A tryptophan on one of the target's helices was the landmark of this site, a broad aromatic ring in a mostly hydrophobic surface with arginines at its edges. The target was an SCP2 domain-containing protein from Streptosporangiales, and the binder a 69-residue helical minibinder. All structures and outcomes here came from computation, and no affinity was measured.

Target sequence: MATVEQCREALQILTGRLGEMNPQARASYFGNRSISCHVTDLGVTFITRIADDGAEPVREMAPDEPPADIGLAAKSDDVLSLAATPANIARMWMAGRVKVHASMRDLLALRRLL

Starting binder: SSEEKRREIERIIRALQRALEELERAFEEYERREGSLSEEEVKEFKEKFATLAFMIIFLKAELAAVMNQ

The binder's second helix made most of the initial contacts, with F54, M55 and F58 against that tryptophan, target W93. Each design was built on the best so far, the incumbent, and compared with it.

With A53D and F58R in place, predicted binding fell sharply, and the starting binder remained the incumbent. On the second helix, F58 had rested against target L18 and W93, while A53 had grazed target L114. The variant could not be placed reliably. Burying charges against hydrocarbon was a plausible cause, though neither edit could be blamed individually.

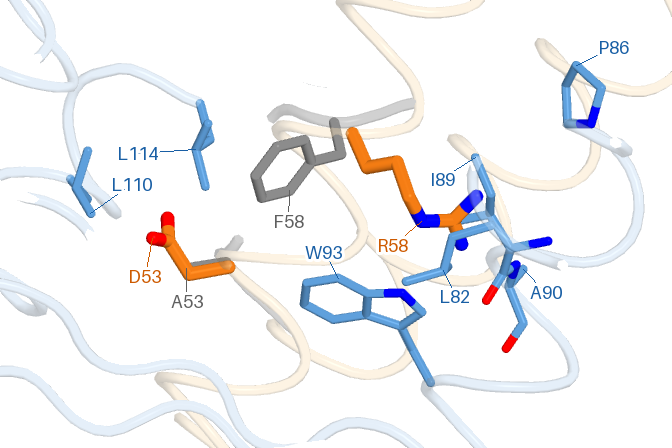
F58R and A53D laid onto the earlier pose near target I89, W93 and L114, with old side chains gray, new ones orange and target residues blue. These views use one predicted model apiece and draw its polar contacts as dashes; a bond that most other predictions lack is treated as absent in the text.

The sequence containing F58W was predicted to bind about as tightly as the incumbent, and was set aside. The larger ring kept target L18 and reached L14, R17 and I89, but gave up W93. It apparently traded one hydrophobic fit for another.

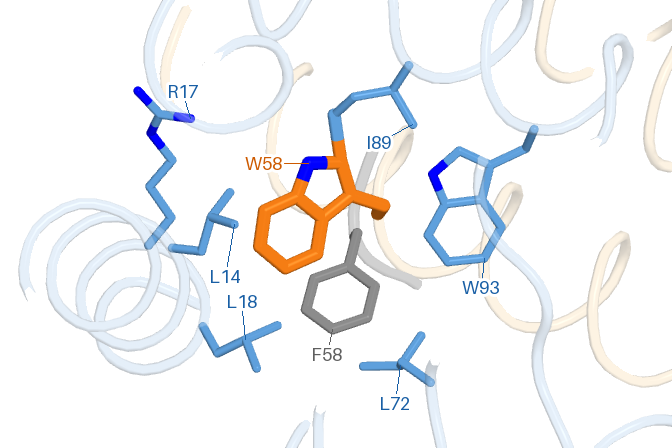
F58W among target L14, R17, L18, I89 and W93.

For the K46E and A65R variant, predicted affinity rose, making it the incumbent. Position 46, early in the second helix, lay against target M104 as either lysine or glutamate. At the far end, A65 had skimmed target E20, whereas R65 leaned on target R17 despite their like charges. Binder F49 also gained target L107. These contacts did not clearly explain the improvement or show which edit supplied it.

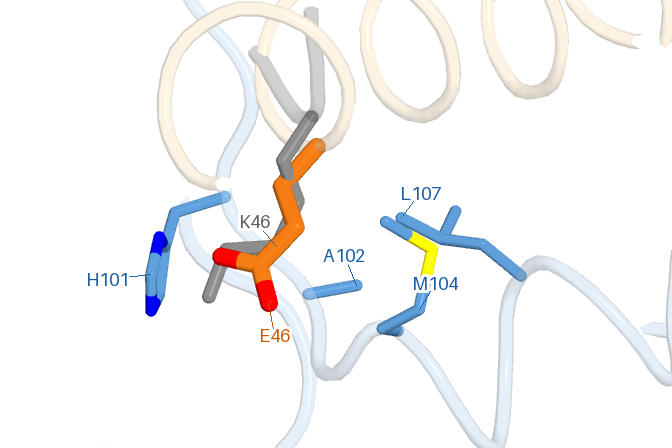
K46E beside target H101, A102, M104 and L107.

The binder with E8M and A64V matched the incumbent in the prediction, and neither edit was kept. E8, on the first helix, had touched target A87, but methionine found no lasting partner. Position 64 had none before or after, so the added hydrophobic surface seemingly went unused.

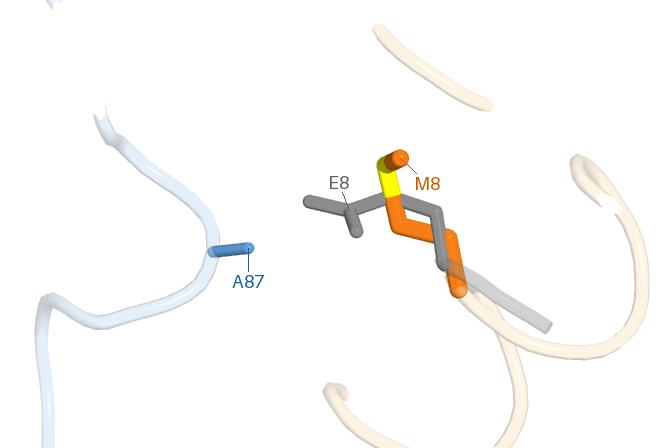
E8M near target A87.

With A19K and A50L in place, modelled binding fell, and both were dropped. Position 19 stayed clear of the target. A50 had nestled against target V100, H101 and L107, and leucine added I70 and A102. However, binder F54, a turn along the helix, lost target F30, W93 and L110. Leucine may have propped the helix away from the surface, although it was not tested alone.

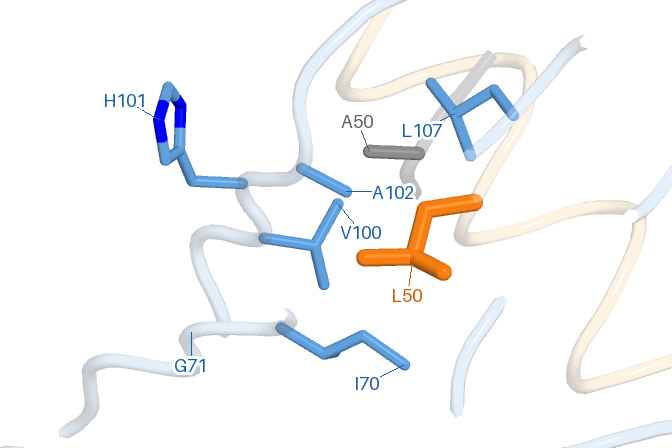
A50L among target I70, V100, H101, A102 and L107.

The sequence containing A61D was predicted to bind more tightly and became the incumbent. Alanine had only brushed target R17, L18 and M21. Aspartate formed a salt bridge with R17 and settled against M21. Further off, binder E46 gained a hydrogen bond to the backbone of target M104, while F54 and M55 lost W93. The likeliest source of the gain was the short acid meeting a positive charge that alanine could not pair with.

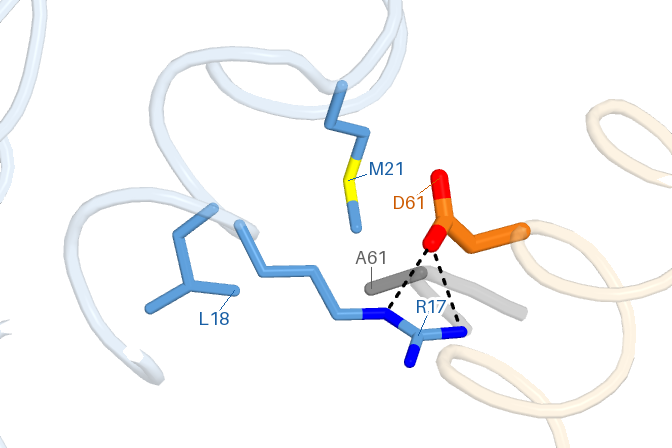
A61D beside target R17, L18 and M21.

For the A50G variant, computed affinity fell, so alanine stayed. Its methyl group had fitted against target V100 and L107, which glycine hardly reached. Losing that packing probably hurt, as may glycine's greater flexibility in the middle of a helix.

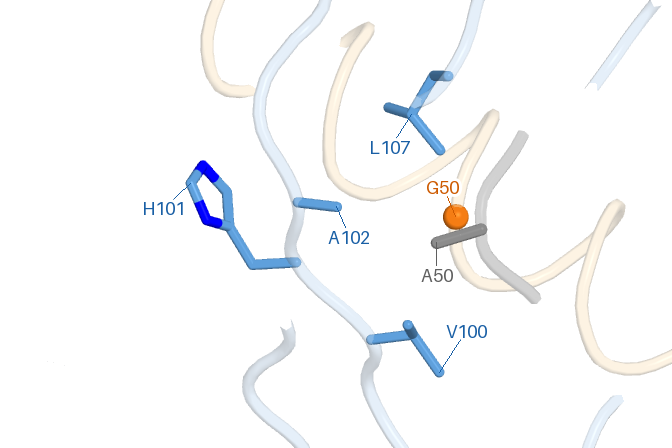
A50G facing target V100, H101 and L107.

The binder with I57F and D61N was predicted to underperform the incumbent badly, and was discarded. I57 had touched target M21, Y29, F30, L110 and L114, and phenylalanine lost the leucines. Asparagine kept roughly the shape of D61 but lacked its charge, and the salt bridge to target R17 disappeared. Either loss could have driven the drop.

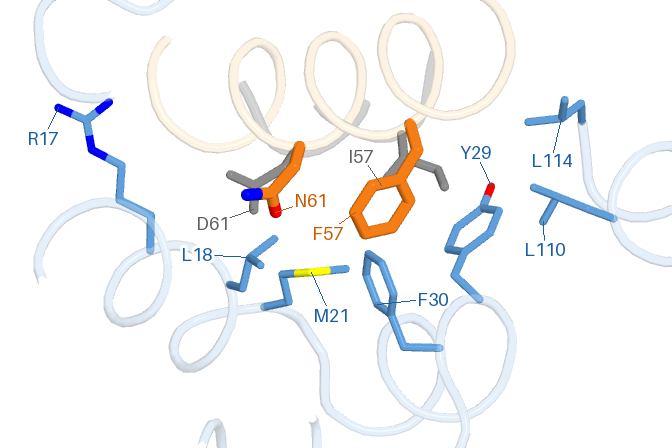
I57F and D61N near target R17, M21, Y29, F30, L110 and L114.

With L23Q in place, predicted binding stayed level, and leucine was retained. This first-helix position had only grazed target L114, and glutamine made similarly faint contact with R111 and L114. Binder E24 lost its salt bridge to target R111 at no evident net cost. Position 23 seemed peripheral enough to accept a polar residue.

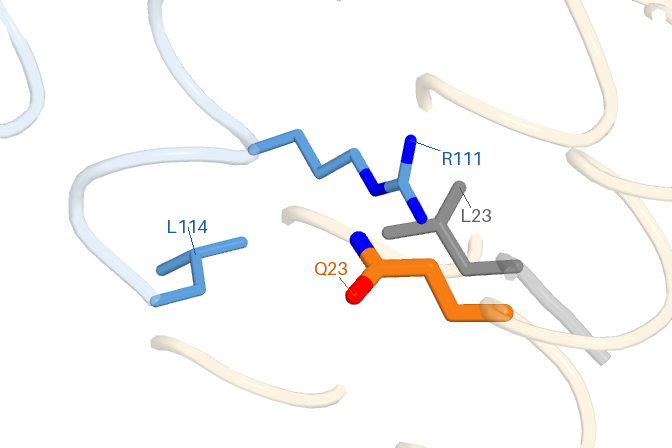
L23Q near target R111 and L114.

The sequence containing K43R and E47I bound more tightly in the model and took over as incumbent. K43 had lacked a stable partner, but arginine lay against target H101 and hydrogen-bonded to it. E47 had touched target K99, whereas isoleucine packed against H101. Binder E46 gained a hydrogen bond to that histidine too. Surrounding this strand residue with polar and nonpolar partners probably helped, though the credit belonged to the pair of edits.

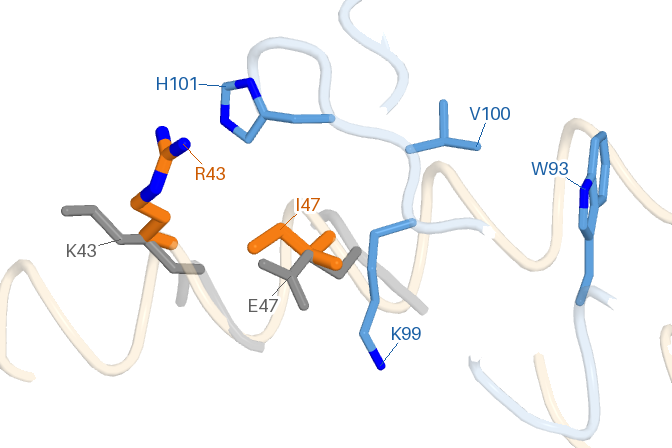
E47I and K43R by target K99, V100 and H101.

For the A50G and K60R variant, predicted affinity held steady, and the incumbent stood. Glycine again loosened the contact with target V100 and L107, and also lost H101. K60 had skimmed target Y29, L113 and L114, while arginine hydrogen-bonded to the L113 backbone and rested on L114. Either arginine offset the glycine, or the newer contacts around H101 made the alanine less important.

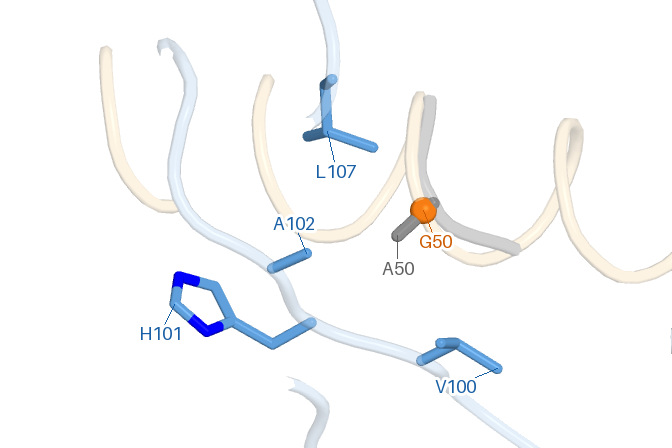
A50G near target V100, H101, A102 and L107.

The binder with E46N and M55L fell short of the incumbent in predicted binding, and was not kept. E46 had hydrogen-bonded to target H101 and the M104 backbone. The shorter, neutral asparagine lost both bonds and bonded to the backbone of target A102 instead. Leucine at 55 kept methionine's partners, target A90, W93 and M94. That pointed toward position 46 as the cause, without proving it.

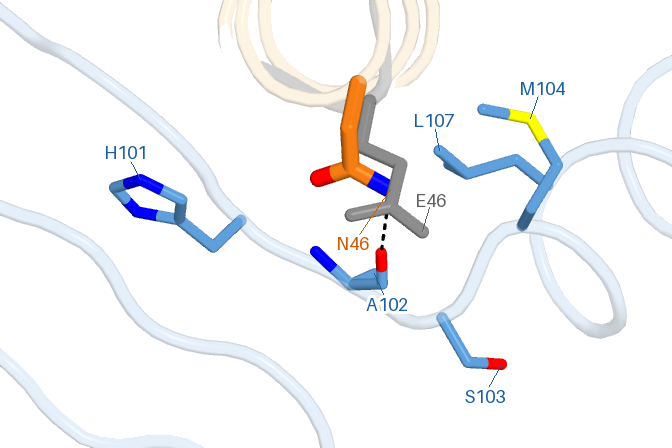
E46N beside target H101, A102, S103 and M104.

With M55A in place, computed binding was essentially unchanged, and methionine stayed. Alanine lost target W93 and M94, kept A90 and picked up I89. The first helix also rearranged its contacts, with binder L20 gaining target R111 and L114 as binder F27 lost L108 and R111. A long side chain at 55 appeared dispensable, perhaps because the interface could resettle.

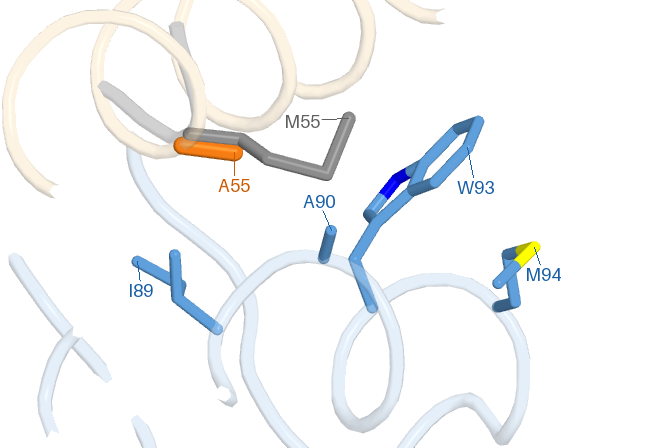
M55A facing target I89, A90, W93 and M94.

The sequence containing K60R alone was predicted to bind with much the same tightness, so lysine remained. Arginine replaced lysine's glancing contacts with hydrogen bonds to target Y29 and the L113 backbone, plus packing against L114. Such bonds may merely have replaced bonds to water. The result also weakened the idea that arginine had compensated for A50G.

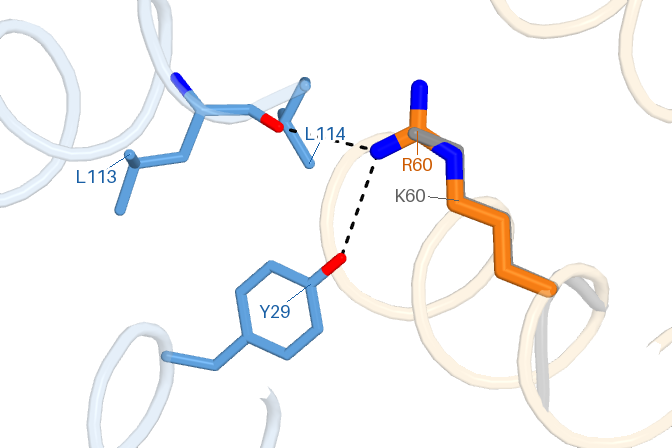
K60R beside target Y29, L113 and L114.

For the E31Q and F54N variant, predicted affinity dropped steeply, and both edits were rejected. E31, on the first helix, had formed a salt bridge with target R111, and F54 had sat among target F30, I70, W93 and V100. No trustworthy pose emerged for the variant. Putting a small amide in that greasy hollow looked the likelier culprit, but the lost charge could also have mattered.

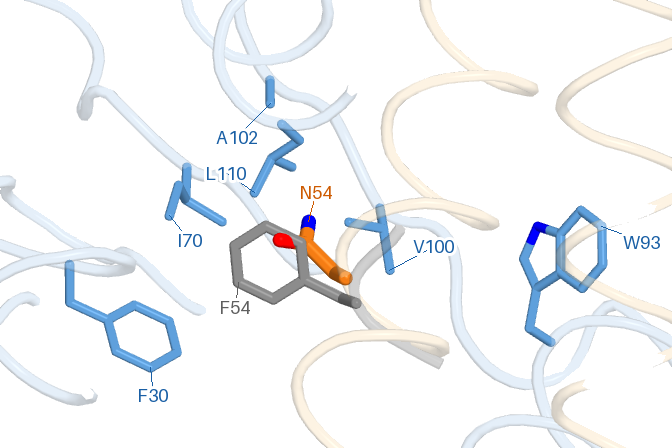
F54N among target F30, I70, W93 and V100.

The binder with F58V was predicted to outbind the incumbent and replaced it. Phenylalanine had touched target L18, I89 and W93, while valine sat against P86 and I89. Binder E22 and L52 now reached target W93, and F54 gained I89 while leaving F30 and I70. Since tryptophan had been neutral here, the site evidently tolerated bulk, but a compact hydrophobe may have let both helices seat better.

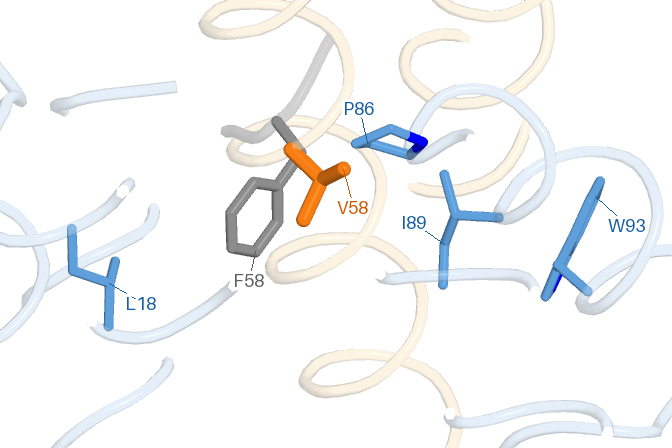
F58V near target L18, P86, I89 and W93.

That design was the best overall, carrying K43R, K46E, E47I, F58V, A61D and A65R. Its predicted binding far exceeded that of the starting binder, and its interface was modelled with confidence.

Final binder: SSEEKRREIERIIRALQRALEELERAFEEYERREGSLSEEEVREFEIKFATLAFMIIVLKDELARVMNQ

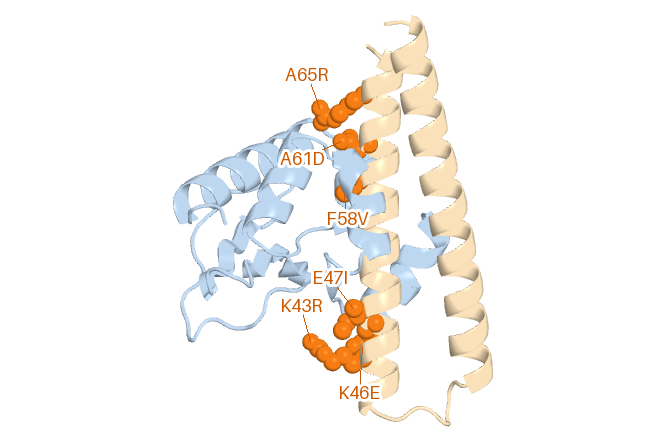
The final complex, with the target pale blue, the binder pale orange and side chains that differ from the start as orange spheres.

The predictions favored a helix with a hydrophobic middle and polar anchors at each end. In the middle, that meant alanine at binder position 50 against target V100 and L107, phenylalanine at 54 against I89 and V100, isoleucine at 57 against Y29, F30 and L114, and valine at 58 against P86 and I89. Only valine was established as an improvement by a single edit, while the case for F54 and I57 rested on paired edits.

At one end, the predictions favored binder R43, E46 and I47 around target H101, with the glutamate also reaching the M104 backbone. At the other, they favored aspartate at 61 facing target R17, accompanied in the final model by binder E62 and by R65, which paired with target E20. The first helix supplied F27 and E31 against target R111. Binder positions 23, 55 and 60 tolerated the single edits tried.

The changes to avoid, judging mostly from paired edits, were charged or polar residues at 53, 54 and 58, extra bulk at 50 or 57, and neutral amides replacing the acids at 31, 46 and 61. Glycine at 50 was neutral at best.